Nanobody mutations against flagellar protein FliT

Target, FliT from a Clostridiaceae bacterium: MDIDTITKKVEELFALTKKISDSLDEEETDIDGIETLVANRQAIIDEFVVHNVKFDTSLQEELKKIYEMDKENERKIKLILELYAKSVRNAANAKKQISYYPKATNQEGLFIDEKS

Starting nanobody: QVQLQESGGGLVQAGGSLRLSCVASGRVGSLNFHVWFRQAPGKERKFVAAIRDDDEAFAESVKGRFTISRDNAKNTVHLQMNSLKPEDTAVYYCHSLDDDTGERYWGKGTQVTVSS

The site comprised target helical residues around Ser21 to Asp25 and Glu68 to Leu83, plus Glu26 and Glu27 in a loop. Nanobody framework residues met the acidic stretch from Asp25 to Glu27, while the CDRs lay along the helix bearing Leu79 and Leu83. Numbering is sequential along each chain, not by an antibody scheme. All structures and outcomes here were computed, not measured. Each trial mutated the best nanobody so far, called the reference.

Trial 1. Ala57Leu, Gly102Lys and Arg104Ile together lowered predicted affinity. Ala57 in CDR2 had rested against target Arg75 and Lys76. In CDR3, Gly102 had grazed target Lys86, and Arg104 had packed against Leu83 and hydrogen-bonded to its backbone. The variant could not be placed reliably, and no single mutation could be blamed.

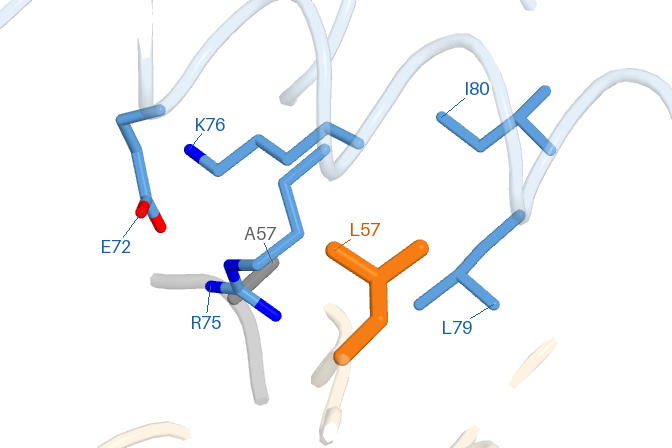
Ala57Leu near target Arg75 and Lys76, with the old side chain gray, the new one orange and target residues blue. Each close-up shows one of several predicted models, with close polar atoms joined by dashes; the text counts only contacts that most of the models share.

Trial 2. With Phe33Met in CDR1, predicted affinity rose. Phenylalanine had touched target Leu79, Glu82 and Leu83; methionine contacted the two leucines in this model. A flexible hydrophobic chain may have fitted them better than a rigid ring. This became the reference.

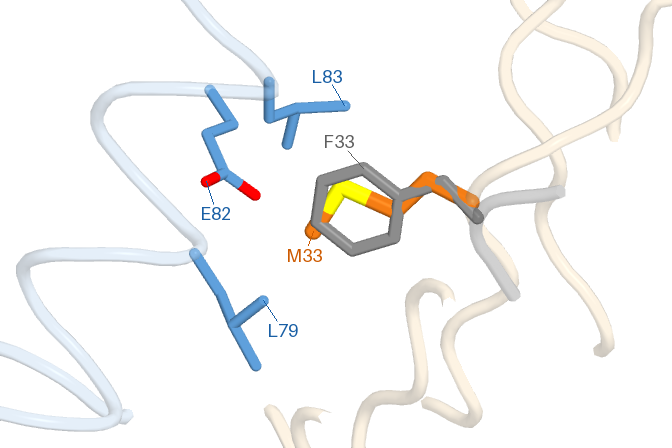
Phe33Met beside target Leu79, Glu82 and Leu83.

Trial 3. Arg52Tyr in CDR2 made the modelled interaction much weaker. Arginine had lain against target Leu79 and formed a salt bridge with Glu82, despite the like charge of nearby Lys86. No dependable pose emerged, but neutral tyrosine could not have supplied that bridge, a plausible cause.

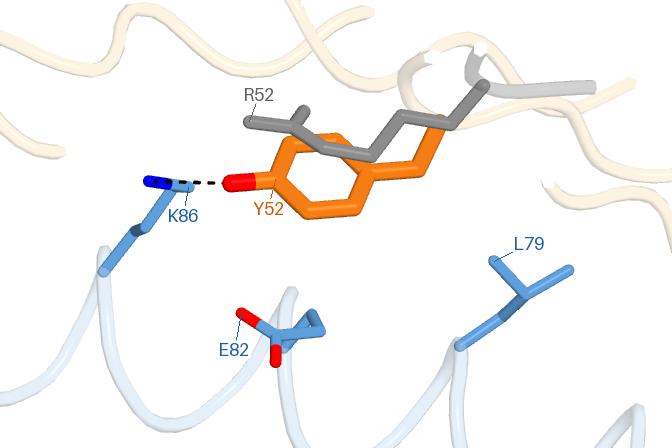
Arg52Tyr near target Leu79, Glu82 and Lys86.

Trial 4. Predicted affinity increased with Ala59Lys in CDR2. Alanine had scarcely reached target Asp25 and Lys76, whereas lysine packed against Asp25 and formed a salt bridge with it. This added charge pair probably explained the gain, and Lys59 joined Met33 in the reference.

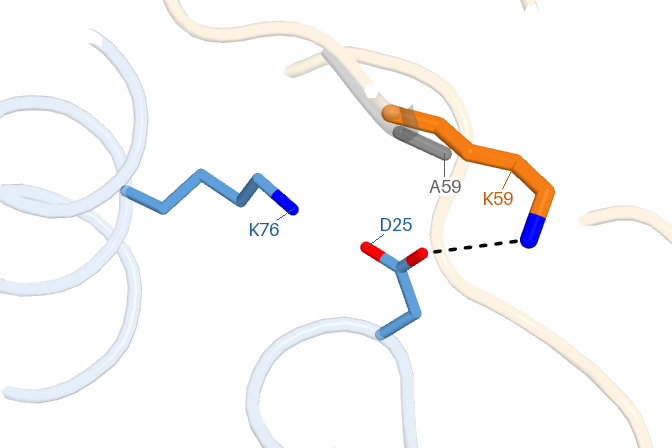
Ala59Lys beside target Asp25 and Lys76.

Trial 5. The combination of Ala50Tyr, Asp55Trp and Asp99Gln was expected to be a far weaker binder. Ala50 had packed against target Leu79, Asp55 had paired with Lys78, and Asp99 had brushed Lys86. Two added aromatic rings and the removal of a salt bridge were possible causes, inseparable here and untestable without a trustworthy pose.

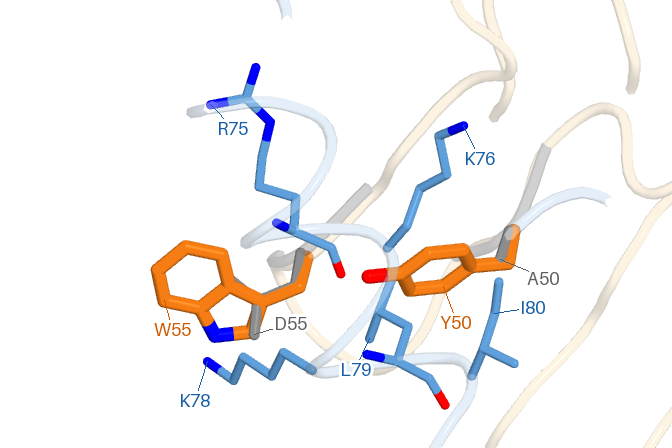
Asp55Trp and Ala50Tyr near target Lys78 and Leu79, with the variant laid onto the earlier design's pose.

Trial 6. Under Arg52Lys, Lys59Asn and Arg104Met, the modelled interaction got weaker. Lys52 preserved the salt bridge to target Glu82 and packed against it and Leu79. Asn59 traded the salt bridge with target Asp25 for a hydrogen bond, and Met104 still touched Leu83 and Ser87 but lost the hydrogen bond to Ser87. Those polar losses may have outweighed new packing, including that of nanobody Arg45 against target Glu27.

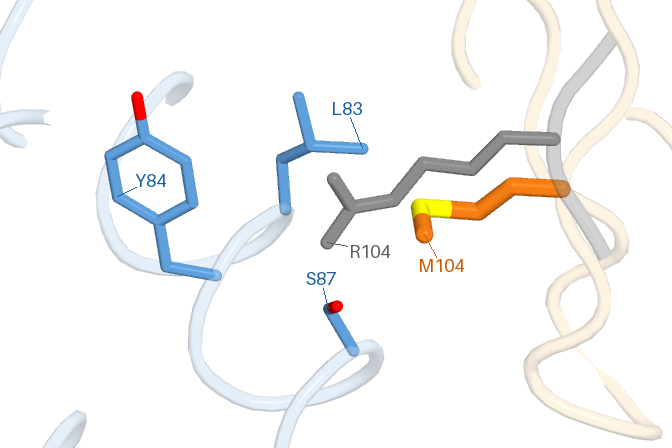
Arg104Met beside target Leu83, Tyr84 and Ser87.

Trial 7. Ala57Val caused predicted affinity to fall steeply. The alanine methyl group had sat against target Arg75 and Lys76, and the valine variant found no convincing pose. Even a modest branched side chain may have been too large there.

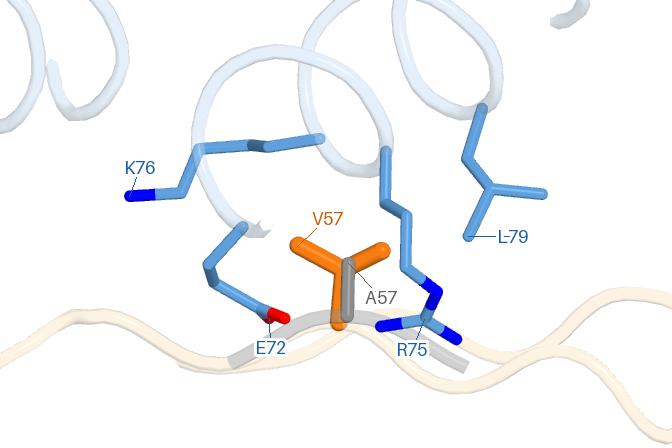
Ala57Val near target Glu72, Arg75, Lys76 and Leu79.

Trial 8. Predicted affinity decreased sharply with Ala50Thr. Alanine had offered target Leu79 a small nonpolar contact. The variant's placement was uncertain, but threonine's branch and hydroxyl may both have suited that spot poorly, as tyrosine's bulk might have in trial 5.

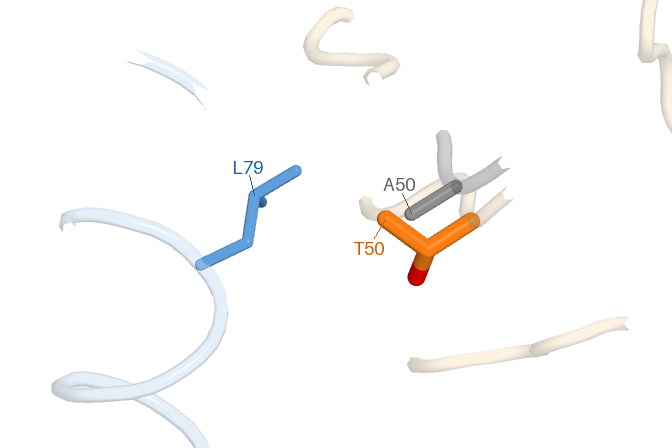
Ala50Thr beside target Leu79.

Trial 9. Phe58Leu in CDR2 gave a much weaker modelled interaction. Phe58 had hydrogen-bonded to target Glu72 through its backbone, which leucine could also have done. No reliable pose was obtained, and the earlier contact did not explain the loss.

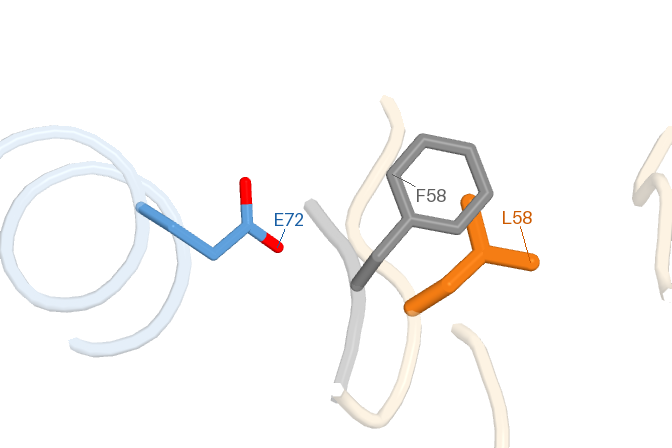
Phe58Leu near target Glu72.

Trial 10. With Leu97Gly in CDR3, predicted affinity fell heavily. Leucine had packed against target Leu83 and Lys86. The complex could not be modelled with confidence, but glycine presumably removed that hydrophobic cover and may have loosened the loop.

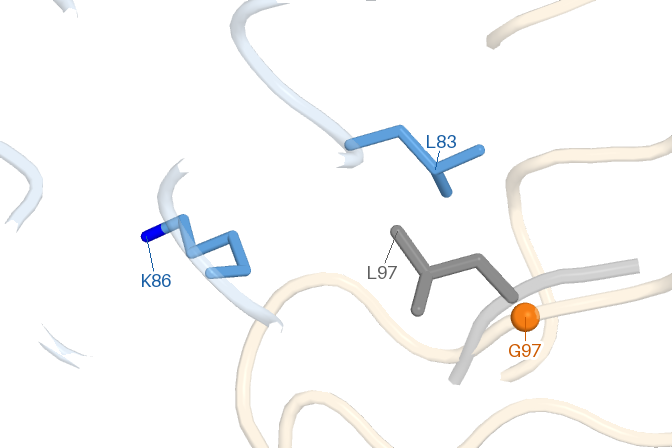
Leu97Gly beside target Leu83 and Lys86.

Trial 11. The variant carrying Glu56Asp, Phe58Tyr and Leu97Gln was expected to be a weaker binder. Position 56 stayed only marginally in touch with target Arg75 and Leu79, and Tyr58 kept the backbone bond to Glu72. Gln97 touched target Leu83 but no longer Lys86, and nanobody Met33 lost Leu83. Poorer hydrophobic packing was a possible cause, though no mutation was isolated.

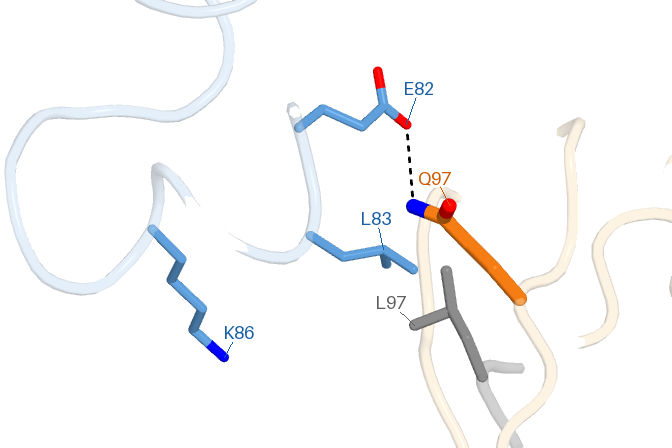
Leu97Gln near target Glu82, Leu83 and Lys86.

Trial 12. Lys59Leu greatly decreased predicted affinity. Lysine had formed a salt bridge with target Asp25, and its replacement left no credible pose. Together with the asparagine in trial 6, this suggested that a positive charge suited this acidic neighbor best.

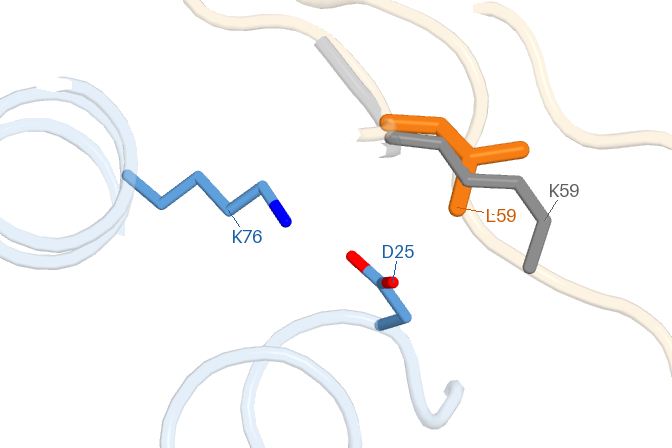
Lys59Leu beside target Asp25 and Lys76.

Trial 13. The modelled interaction got stronger with Met33Leu, Asp99Asn and Arg104Lys. Leu33 held target Leu79 and Leu83, without the Glu82 contact that methionine showed in this comparison. Position 99 shifted its faint contact from target Lys86 to Glu82. Lys104 kept target Leu83 but gave up Ser87, and nanobody Leu97 lost Lys86. These changes, mostly losses, did not explain the gain. All three mutations entered the reference.

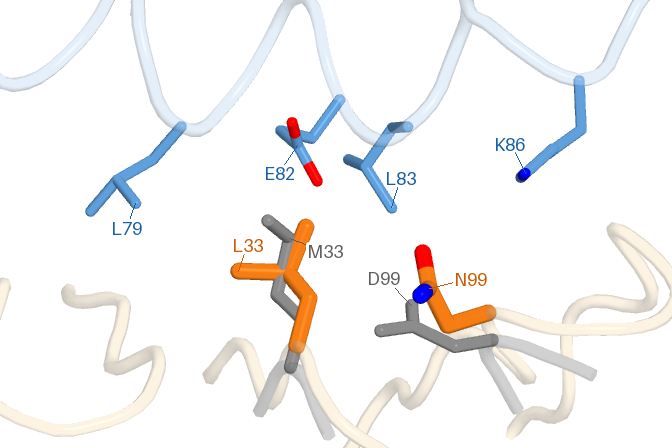
Met33Leu and Asp99Asn near target Leu79, Glu82, Leu83 and Lys86.

Trial 14. Leu33Ser, Arg52Pro and Asn99Arg brought a large fall in predicted affinity. Leu33 had covered target Leu79 and Leu83, Arg52 had bridged to Glu82, and Asn99 had only skimmed Glu82. The pose was unresolved, but serine offered little hydrophobic surface, and proline removed a charge and may have distorted CDR2.

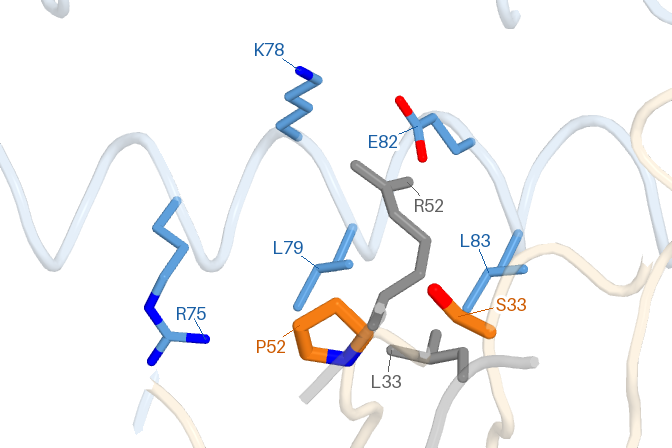
Arg52Pro and Leu33Ser near target Leu79, Glu82 and Leu83.

Trial 15. Asn99Arg alone left predicted affinity about the same. Asparagine's faint touch on target Glu82 gave way to no persistent contact. Position 99 therefore seemed peripheral, pointing to the other two mutations as the source of the loss in trial 14. The reference kept Asn99.

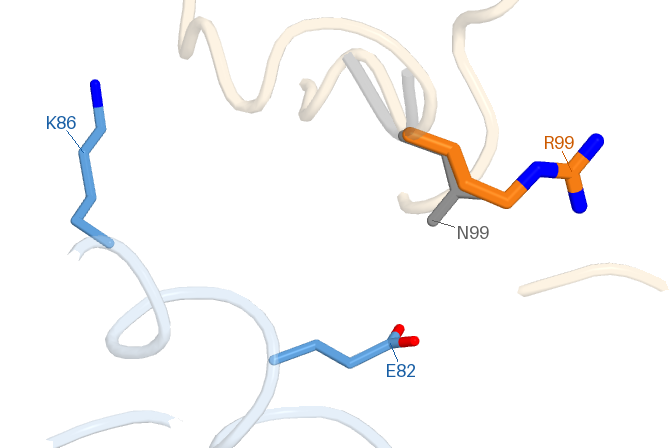
Asn99Arg near target Glu82 and Lys86.

Trial 16. Predicted affinity fell with His95Tyr in CDR3. Both rings packed against target Leu83, so the contacts gave no clear reason. The larger tyrosine may simply have fitted less well.

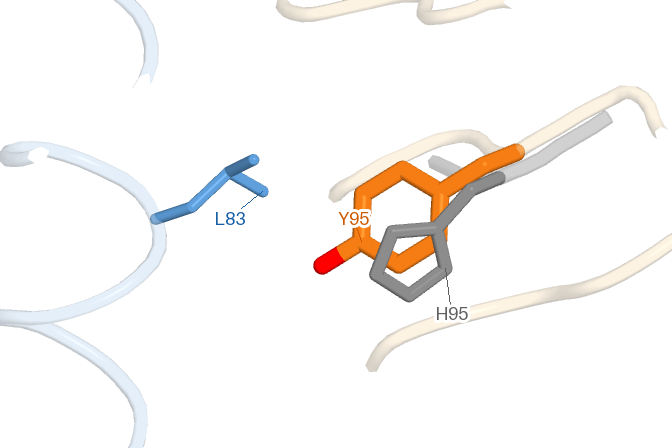
His95Tyr beside target Leu83.

Trial 17. Ala57Trp was expected to make a much weaker binder. Tryptophan kept target Arg75 and Lys76, reached Leu79 and hydrogen-bonded to the Arg75 backbone, but the pose shifted. Nanobody Phe47 and Glu56 gained contacts with target Leu79 and Arg75, respectively, while nanobody Glu60 came near the like-charged target Asp25. Nanobody Leu33 lost target Leu83, and nanobody Phe37 and Arg45 lost their packing and salt bridge with target Glu27. Local bulk apparently displaced contacts elsewhere, consistent with valine's poor fit.

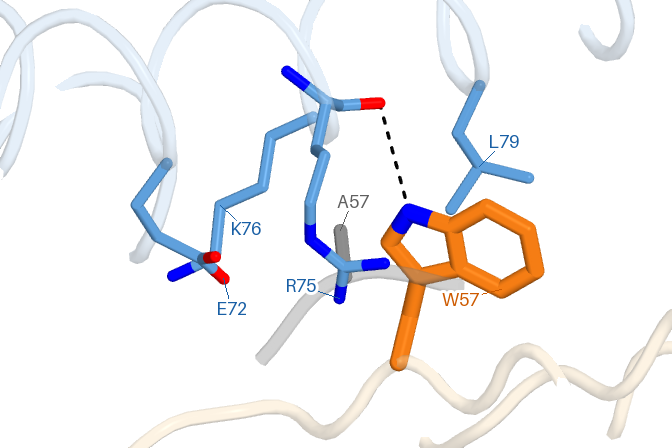
Ala57Trp near target Glu72, Arg75, Lys76 and Leu79.

Trial 18. Phe58Leu, now on the updated reference, again lowered predicted affinity sharply. This time a pose was obtained, with the backbone bond to target Glu72 intact and nanobody Arg52 newly close to the like-charged target Lys78. The phenyl ring may have helped shape CDR2, though the contacts did not establish this.

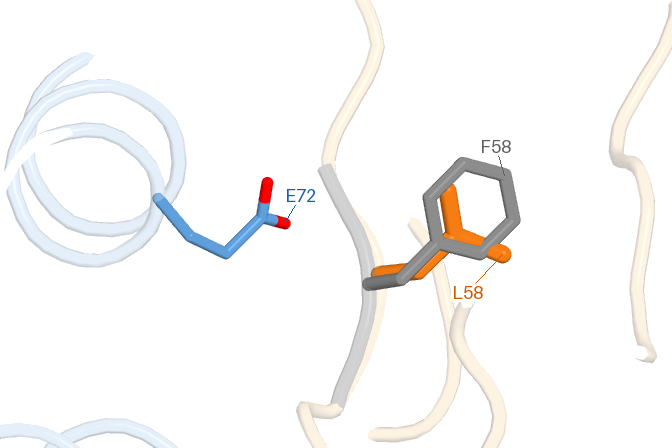
Phe58Leu beside target Glu72.

The best design came from trial 13 and carried Phe33Leu, Ala59Lys, Asp99Asn and Arg104Lys. It was expected to be a much stronger binder than the start, with moderate confidence in its modelled interface.

Its sequence: QVQLQESGGGLVQAGGSLRLSCVASGRVGSLNLHVWFRQAPGKERKFVAAIRDDDEAFKESVKGRFTISRDNAKNTVHLQMNSLKPEDTAVYYCHSLDNDTGEKYWGKGTQVTVSS

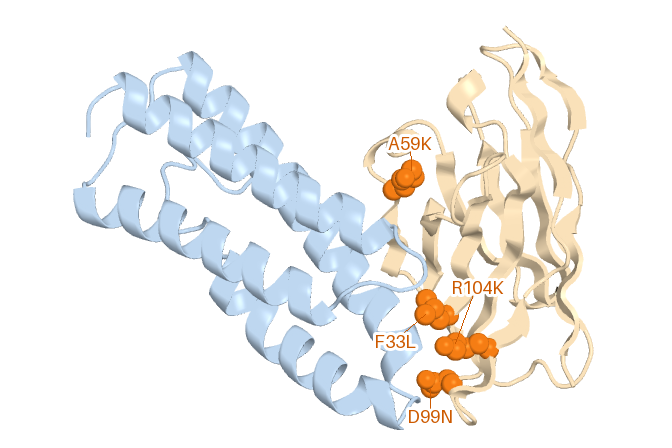
The whole final complex, with the target pale blue, the nanobody pale orange and side chains differing from the start as orange spheres.

Against this target, the predictions favored hydrophobic cover for Leu79 and Leu83, supplied by an aliphatic side chain at nanobody position 33 and leucine at 97, with His95 and Lys104 alongside. They also favored positive charges facing the target's acids: nanobody Lys59 at Asp25 and Arg52 at Glu82. The untested nanobody residues Arg45, Lys46 and Lys63 added salt bridges to target Glu27, Glu26 and Glu72, respectively, while nanobody Phe47 anchored target Asp25 through a backbone hydrogen bond.

Alanine was preferred at nanobody positions 50 and 57, close against the target helix, and phenylalanine at 58, while position 99 tolerated some change. The predictions argued against enlarging those alanines, removing the charge at 52 or 59, stripping the side chain from 97, or putting leucine at 58 or tyrosine at 95.